# Substitutions in a minibinder against an NTP pyrophosphohydrolase

The target is an NTP pyrophosphohydrolase from unclassified Caudoviricetes.

Target sequence: MQLDEYQKLANEFATKDLPDDYAFTNGASEMGETMGKFAKYQRKFCMSLIDSIARCRNPKTGADLNLNQDVKKELGDELWQLQRKATVCGFSLNDLAKSNIDKLIDRAERNLICGEGDNR

Starting binder: SEEEEFEKSVKIIAENVDFLLEDKEGFLDIYLLITLTIIEGIPFSPYLKKIIDRFGKIVASGEHEKILSQ

A model of the two together, with the target as the first chain:
């Protein structure tokens, strides 16, 4: 499902009960939860993050299925909160995704031009 | 094409990934990139694998806590 289609659907089912400021107070917590699930799996099975994501995508064991379920829950919460912030600020999710990539490229290009250590 | 432009962007990011991960803003922007890649099911190109690997090592070691406290 396209990100902007998700955002439209999520807002159609969103209740008016959630205040706009709720989206900004809860997001940092969810980052820690998702990374915590991957970190525990990585340590338990001695896997890189990339291999852990592959197991999450194509579960082979009961532990892989648990990782998939945990990550689906936490990442879904994170995505919902991101779409709420985007919506409150008047941004589409696709525009944010493009802007994120453009920002990373701009920072990388300034490092190459200005040299390391001059970017403060 | 969109795929070619995405791959060009990911290449630049991957070539500078260690620098980008040094500060809080870059670390969080890389996290967002990885998160959206997972959500959209984007295949792992070699450049994307490098980004994910370097990010994952920082998180697995716990070093991200120092970065996030900046």
């Amino acid at each position: 499902m396209q990100l902007d289609e998700y955002q439209k659907l999520a807002n159609e089912f969103a209740t008016k009960d959630l205040p706009d400021d709720y989206a900004f107070t809860n997001g940092a917590s969810e980052m820690g939860e998702t990374m915590g699930k991957f970190a525990k799996y990585q340590r338990k099975f001695c896997m890189s993050l990339i291999d852990s994501i592959a197991r999450c995508r194509n579960p082979k064991t009961g532990a892989d299925l648990n990782l998939n379920q945990d990550v689906k829950k936490e990442l879904g919460d994170e995505l919902w909160q991101l779409q709420r912030k985007a919506t409150v600020c008047g941004f589409s999710l696709n525009d944010l995704a493009k802007s994120n990539i453009d920002k990373l490229i701009d920072r990388a290009e300034r490092n190459l031009i200005c040299g390391e250590g001059d970017n403060r | 094409s969109e795929e070619e432009e995405f791959e060009k962007s990911v290449k630049i990011i991957a070539e500078n990934v260690d620098f980008l991960l040094e500060d809080k803003e870059g670390f969080l922007d890389i996290y967002l990139l990885i998160t959206l890649t997972i959500i959209e099911g984007i295949p792992f190109s070699p450049y994307l694998k490098k980004i994910i690997d370097r990010f994952g090592k920082i998180v697995a070691s716990g070093e991200h806590e120092k970065i996030l406290s900046q």

All structures and binding effects here, however plausible, are computed predictions rather than measurements.

## L20K + Y31R

Problem: What happens when binder Leu20 in helix 1 and Tyr31 in helix 2 both become positively charged?

Solution: The pair is predicted to be neutral, so the starting design remains the incumbent. Lys20 keeps leucine's contact with target Leu104 but trades Arg107 and Ala108 for a salt bridge to Asp106. Arg31 still lies against target Met31 and Met35, without tyrosine's hydrogen bond to Glu78. The new charge pair may offset the losses.

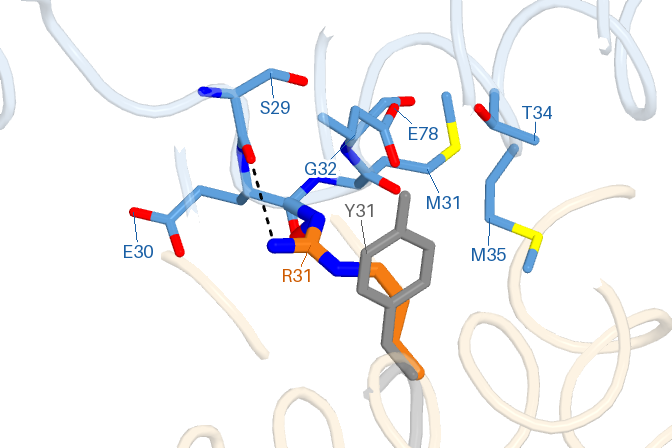
Y31R near target Met31, Met35 and Glu78, with the old side chain gray, the new one orange and target residues blue. Here and below, any dashes link polar atoms that lie close in one sampled model; the text counts only contacts that most of the models share.

## F19L + Y31F

Problem: How does the binder fare with a smaller Leu19 in helix 1 and no hydroxyl at position 31?

Solution: This variant is inferior by the score. Leu19 only grazes target Asn111, where phenylalanine rested. Phe31 retains target Met35 but loses Met31 and the Glu78 hydrogen bond. Either substitution could be responsible.

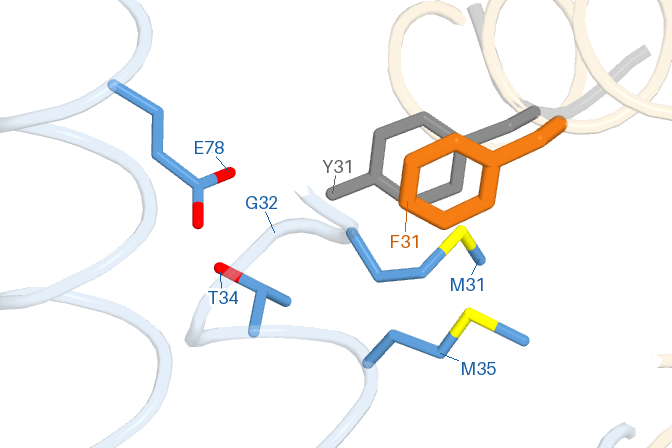
Y31F beside target Met31, Met35 and Glu78.

## F44S

Problem: What follows from placing serine in the binder loop between helices 2 and 3?

Solution: F44S is predicted to be tolerated, and the incumbent stays. Phe44 covers target Ile53 and Arg57, whereas serine scarcely reaches the surface. Contacts appearing elsewhere, including binder Ile52 against target Ile53, may compensate.

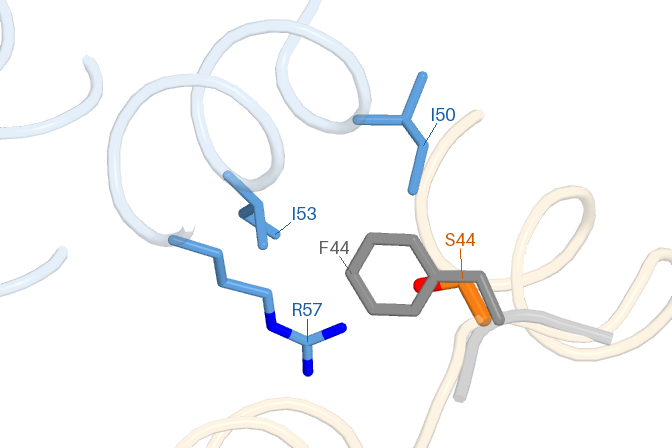
F44S with target Ile50, Ile53 and Arg57.

## I52V

Problem: Does removing one carbon from binder Ile52 in helix 3 matter?

Solution: The predicted effect is neutral, and Ile52 is retained. Both side chains meet target Leu49 and Ile50, suggesting that either branched hydrocarbon suits this greasy patch.

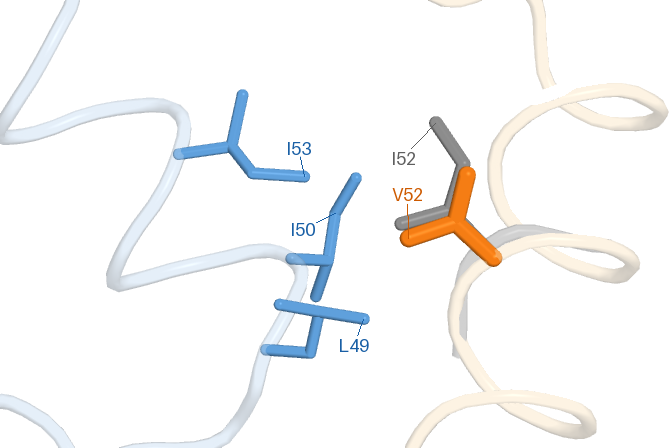
I52V facing target Leu49, Ile50 and Ile53.

## N16W

Problem: What does tryptophan do in place of binder Asn16 in helix 1?

Solution: It is predicted to be severely damaging and is discarded. Asparagine fits against target Ala108 and Leu112, but the variant cannot be placed reliably on the target. The large ring may lack room between the helices.

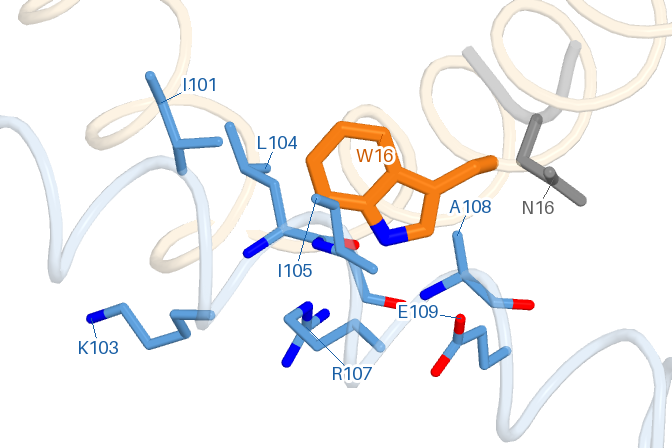
N16W laid onto the earlier design's pose, near target Leu104, Ile105 and Ala108.

## L28Q + A60L

Problem: Binder helix 2 receives a polar Gln28, and helix 3 a larger Leu60. What is the result?

Solution: The pair is expected to help and becomes the incumbent. Leu28 has no consistent partner, while Gln28 reaches target Met31. Ala60 merely brushes target Gln42, while Leu60 leans on target Arg43, plausibly along its hydrocarbon stem. Both add contact, so neither earns sole credit.

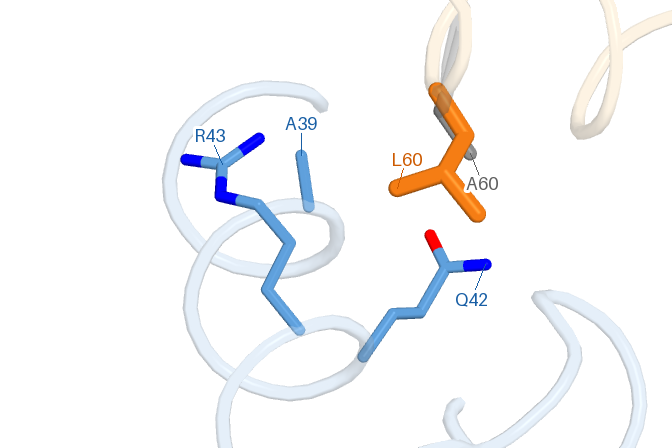
A60L beside target Ala39, Gln42 and Arg43.

## G26R

Problem: How does arginine compare with binder Gly26, early in helix 2?

Solution: G26R is superior by the score and is carried forward. Glycine hardly meets target Leu104 and Arg107, whereas arginine lies against both. Its charge sits near target Lys103, which loses its salt bridge to binder Glu25. Added packing, and perhaps a steadier helix, apparently outweigh that electrostatic cost.

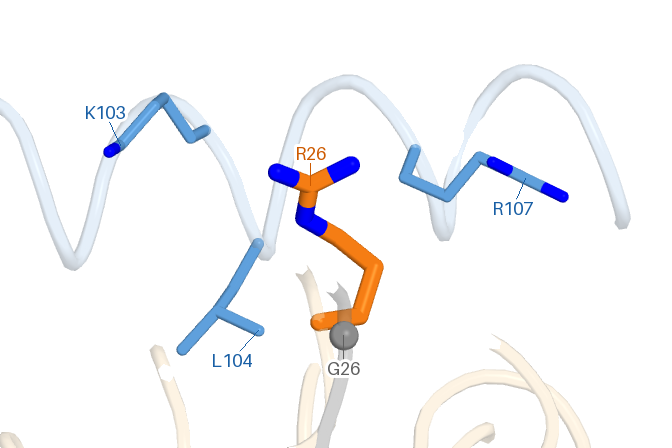
G26R among target Lys103, Leu104 and Arg107.

## N16I

Problem: What if binder Asn16 becomes isoleucine, similar in size but nonpolar?

Solution: The substitution is expected to hurt greatly, so Asn16 stays. In the incumbent it touches target Ala108 and Leu112 and also hydrogen-bonds to Asn111. Isoleucine, like tryptophan, yields no dependable pose. Bulk alone therefore seems an insufficient explanation, and asparagine's polarity or shape probably matters.

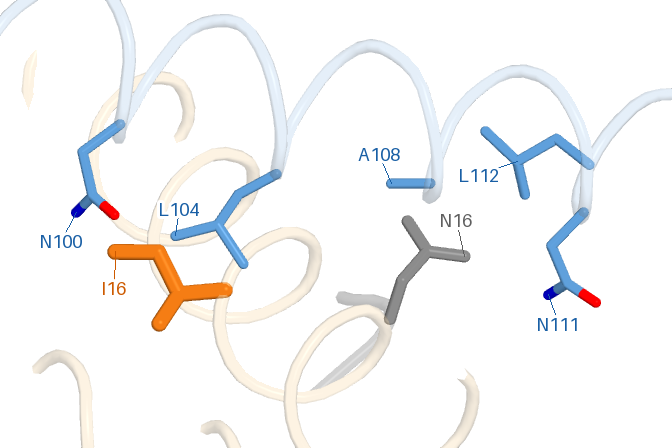
N16I laid onto the earlier design's pose, near target Ala108, Asn111 and Leu112.

## F6H + F27R

Problem: What comes of making binder Phe6 in helix 1 and Phe27 in helix 2 more polar?

Solution: The combination is predicted to be deleterious and is dropped. His6 keeps little of phenylalanine's contact with target Ile101, and Arg27 gives up target Met31. Reduced hydrophobic cover at either site could explain the decline.

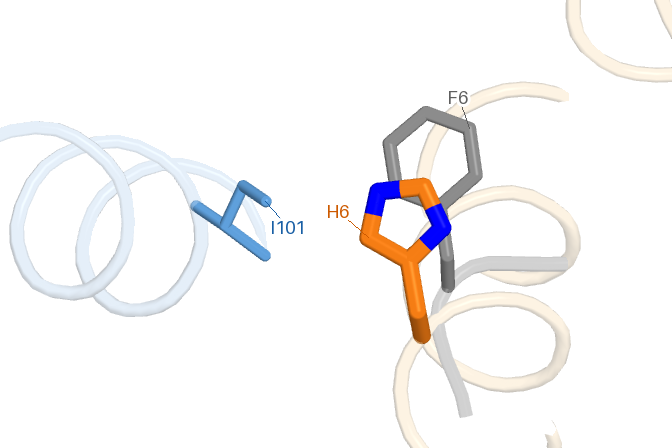
F6H next to target Ile101.

## Y31I + L36F + V59I

Problem: Binder position 31 shrinks, while positions 36 in helix 2 and 59 in helix 3 grow. How does this compare?

Solution: Predicted to be advantageous, this variant becomes the incumbent. Ile31 keeps only target Met31, surrendering tyrosine's hydrogen bonds to Gly32 and Glu78, while binder Ile34 picks up target Met35. Phe36 adds target Leu82 to leucine's partners, Leu3 and Ala97. Val59 has no steady contact by this stage, but Ile59 reaches target Met31 and Ala39. Better nonpolar fit plausibly repays the lost hydrogen bonds, though the individual contributions are unresolved.

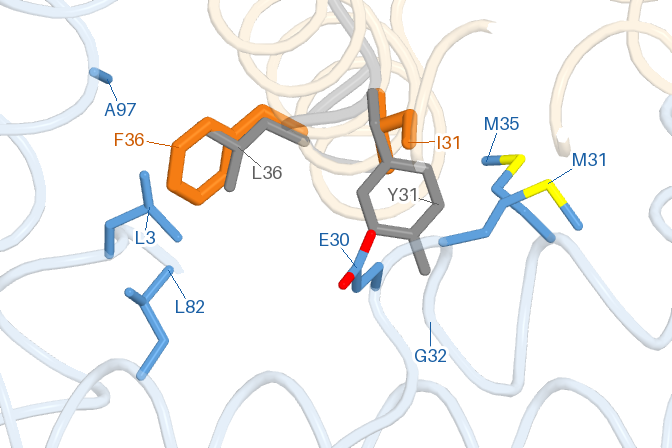
Y31I + L36F with target Leu3, Met31, Met35, Leu82 and Ala97.

## F19Q + Q28N + I38Y

Problem: What happens with a polar residue at binder position 19, a shorter amide at 28 and a ring at 38, late in helix 2?

Solution: The variant is far inferior by the score and is set aside. In the incumbent, Phe19 meets target Arg107 and Asn111, Gln28 skims target Glu30, and Ile38 rests on target Ile53. No trustworthy pose emerges afterward, so contacts cannot identify the cause.

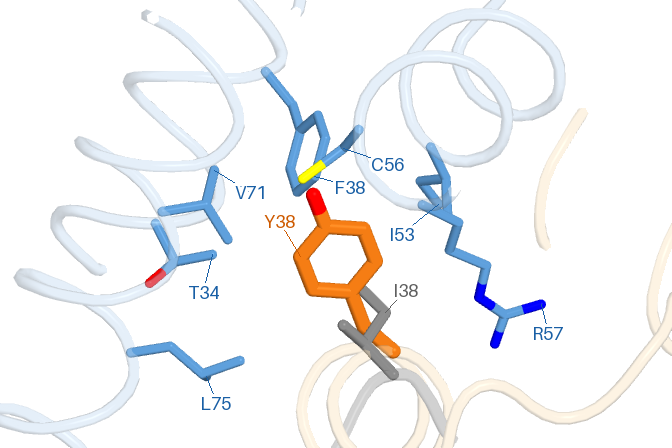
I38Y laid onto the earlier design's pose, near target Phe38, Ile53, Arg57 and Leu75.

## V10A + Q28L + F36L

Problem: What if binder positions 28 and 36 return to leucine while Val10 in helix 1 becomes alanine?

Solution: A strongly deleterious effect is predicted, and the incumbent stands. Leu36 holds target Ala97 but loses Leu3 and Leu82. Position 10 has no steady target contact before or after, and Leu28 has none either. This fits a role for the Phe36 ring, although Ala10 might also weaken the binder's own core.

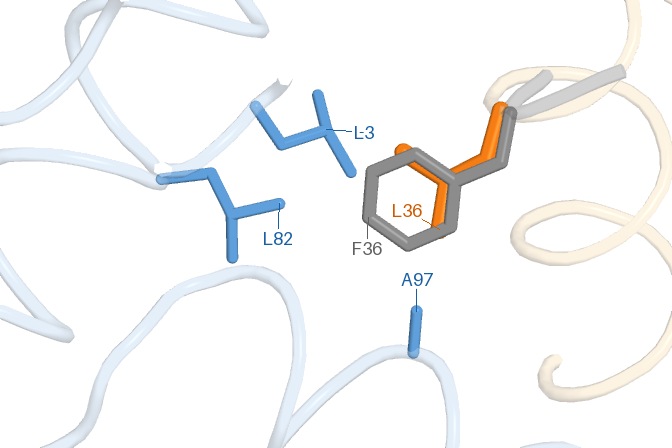
F36L beside target Leu3, Leu82 and Ala97.

## F19L + D29P

Problem: How does the binder respond to Leu19 combined with proline in helix 2?

Solution: The pair is predicted to be highly damaging and is rejected. Binder Asp29 forms a salt bridge with target Lys103 and a backbone hydrogen bond to Asn100, whereas the variant has no reliable placement. Proline removes the charge and may distort the helix. It is the likelier culprit, since the earlier F19L variant keeps a pose, but it is not tested alone.

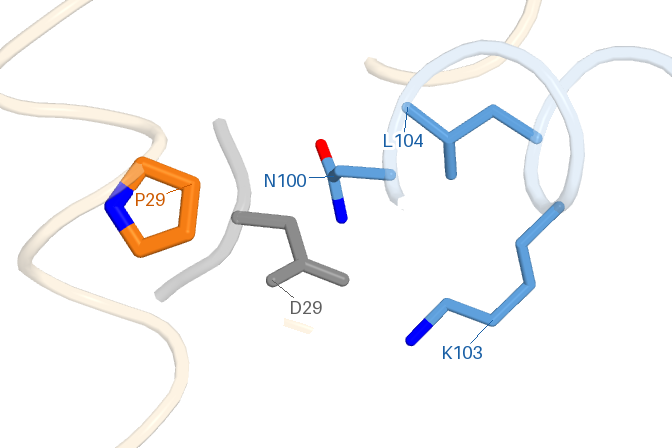
D29P with target Asn100, Lys103 and Leu104.

## L68K

Problem: What does lysine do at binder position 68, in helix 4 near the chain's end?

Solution: L68K is expected to hurt badly and is not kept. Leucine lies against target Glu30 and Met31, but lysine finds no lasting partner. Binder Ile59 and His64 also lose target Met31, suggesting that Leu68 supports a cluster around that methionine.

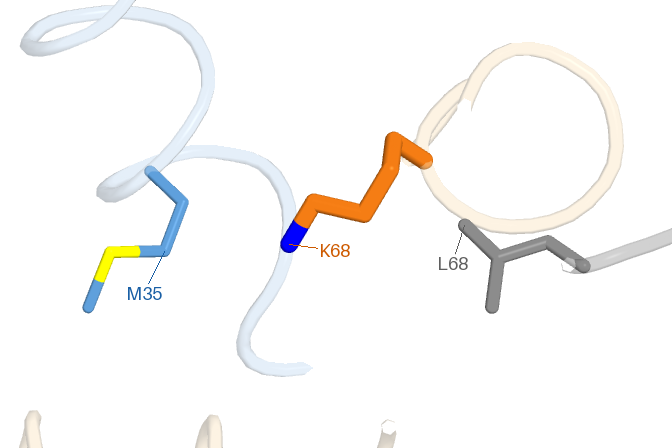
L68K near target Met35, with the old binder laid onto the new pose.

## L68N

Problem: How does uncharged asparagine fare at the same binder position?

Solution: It too is far inferior by the score, leaving Leu68 in place. Asn68 loses target Glu30 and Met31, and binder Ile59 again leaves that methionine. Lost hydrophobic packing would explain both substitutions better than charge does.

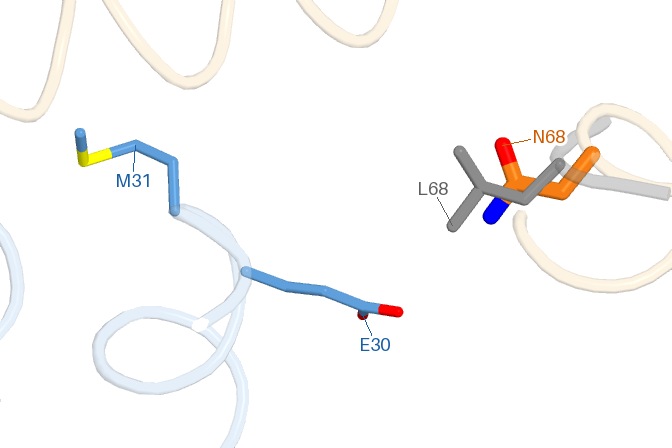
L68N beside target Glu30 and Met31.

## F19S + I31F + I59L

Problem: What results from serine at binder position 19, a ring at 31 and altered branching at 59?

Solution: The set is predicted to be strongly deleterious and is not adopted. Ser19 hydrogen-bonds to target Asn111 but forfeits phenylalanine's packing there and on Arg107. Phe31 adds target Thr34 and Met35, while Leu59 shifts from target Met31 and Ala39 to Met35 and Arg43. Binder Asn16 loses its hydrogen bond and Lys24 its salt bridge. The losses seem to outweigh the gains, with no single substitution isolated.

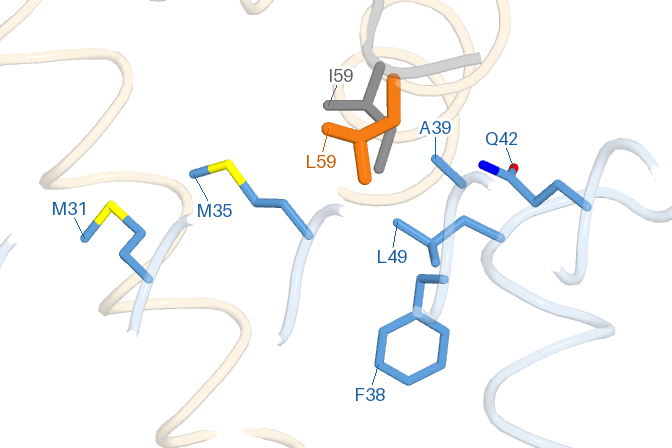
I59L among target Met31, Met35, Ala39 and Gln42.

## L28Q + A60L + G26R + Y31I + L36F + V59I

These substitutions together give the best design, far superior to the start by the score and with a confidently predicted interface.

Final binder: SEEEEFEKSVKIIAENVDFLLEDKERFQDIILLITFTIIEGIPFSPYLKKIIDRFGKIILSGEHEKILSQ

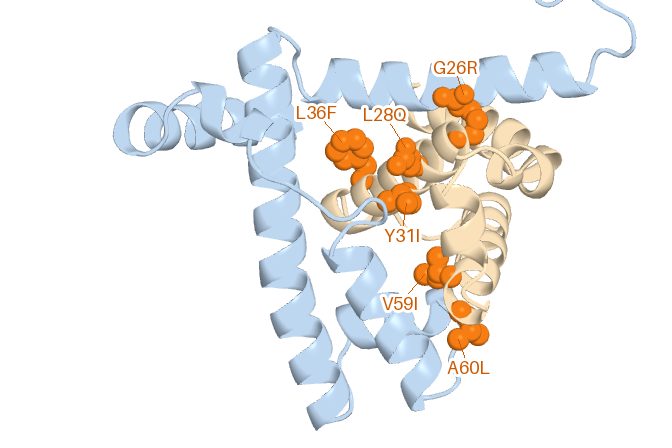
The final complex, with the target pale blue, the binder pale orange and side chains that differ from the start as orange spheres.

The predictions favor broad hydrophobic coverage with a few polar anchors. Binder Phe6, Ile13, Phe19, Leu20, Ile30 and Leu33 line the target helix bearing Ile101, Leu104 and Asn111. Along that helix, single substitutions support a small amide at binder position 16 and arginine over glycine at 26, while binder Asp29 supplies a salt bridge.

Around target Met31, the models favor aliphatic side chains at binder positions 31, 59 and, most clearly, 68. Aromatic Phe36 and the larger Leu60 extend the binder's coverage, though their evidence comes from combined substitutions. Binder positions 44 and 52 tolerate the smaller residues tried.

The predictions argue against large or branched hydrophobic residues at binder position 16 and polar ones at 68. Less directly, they discourage proline at 29 and removing the rings at 6, 19, 27 or 36.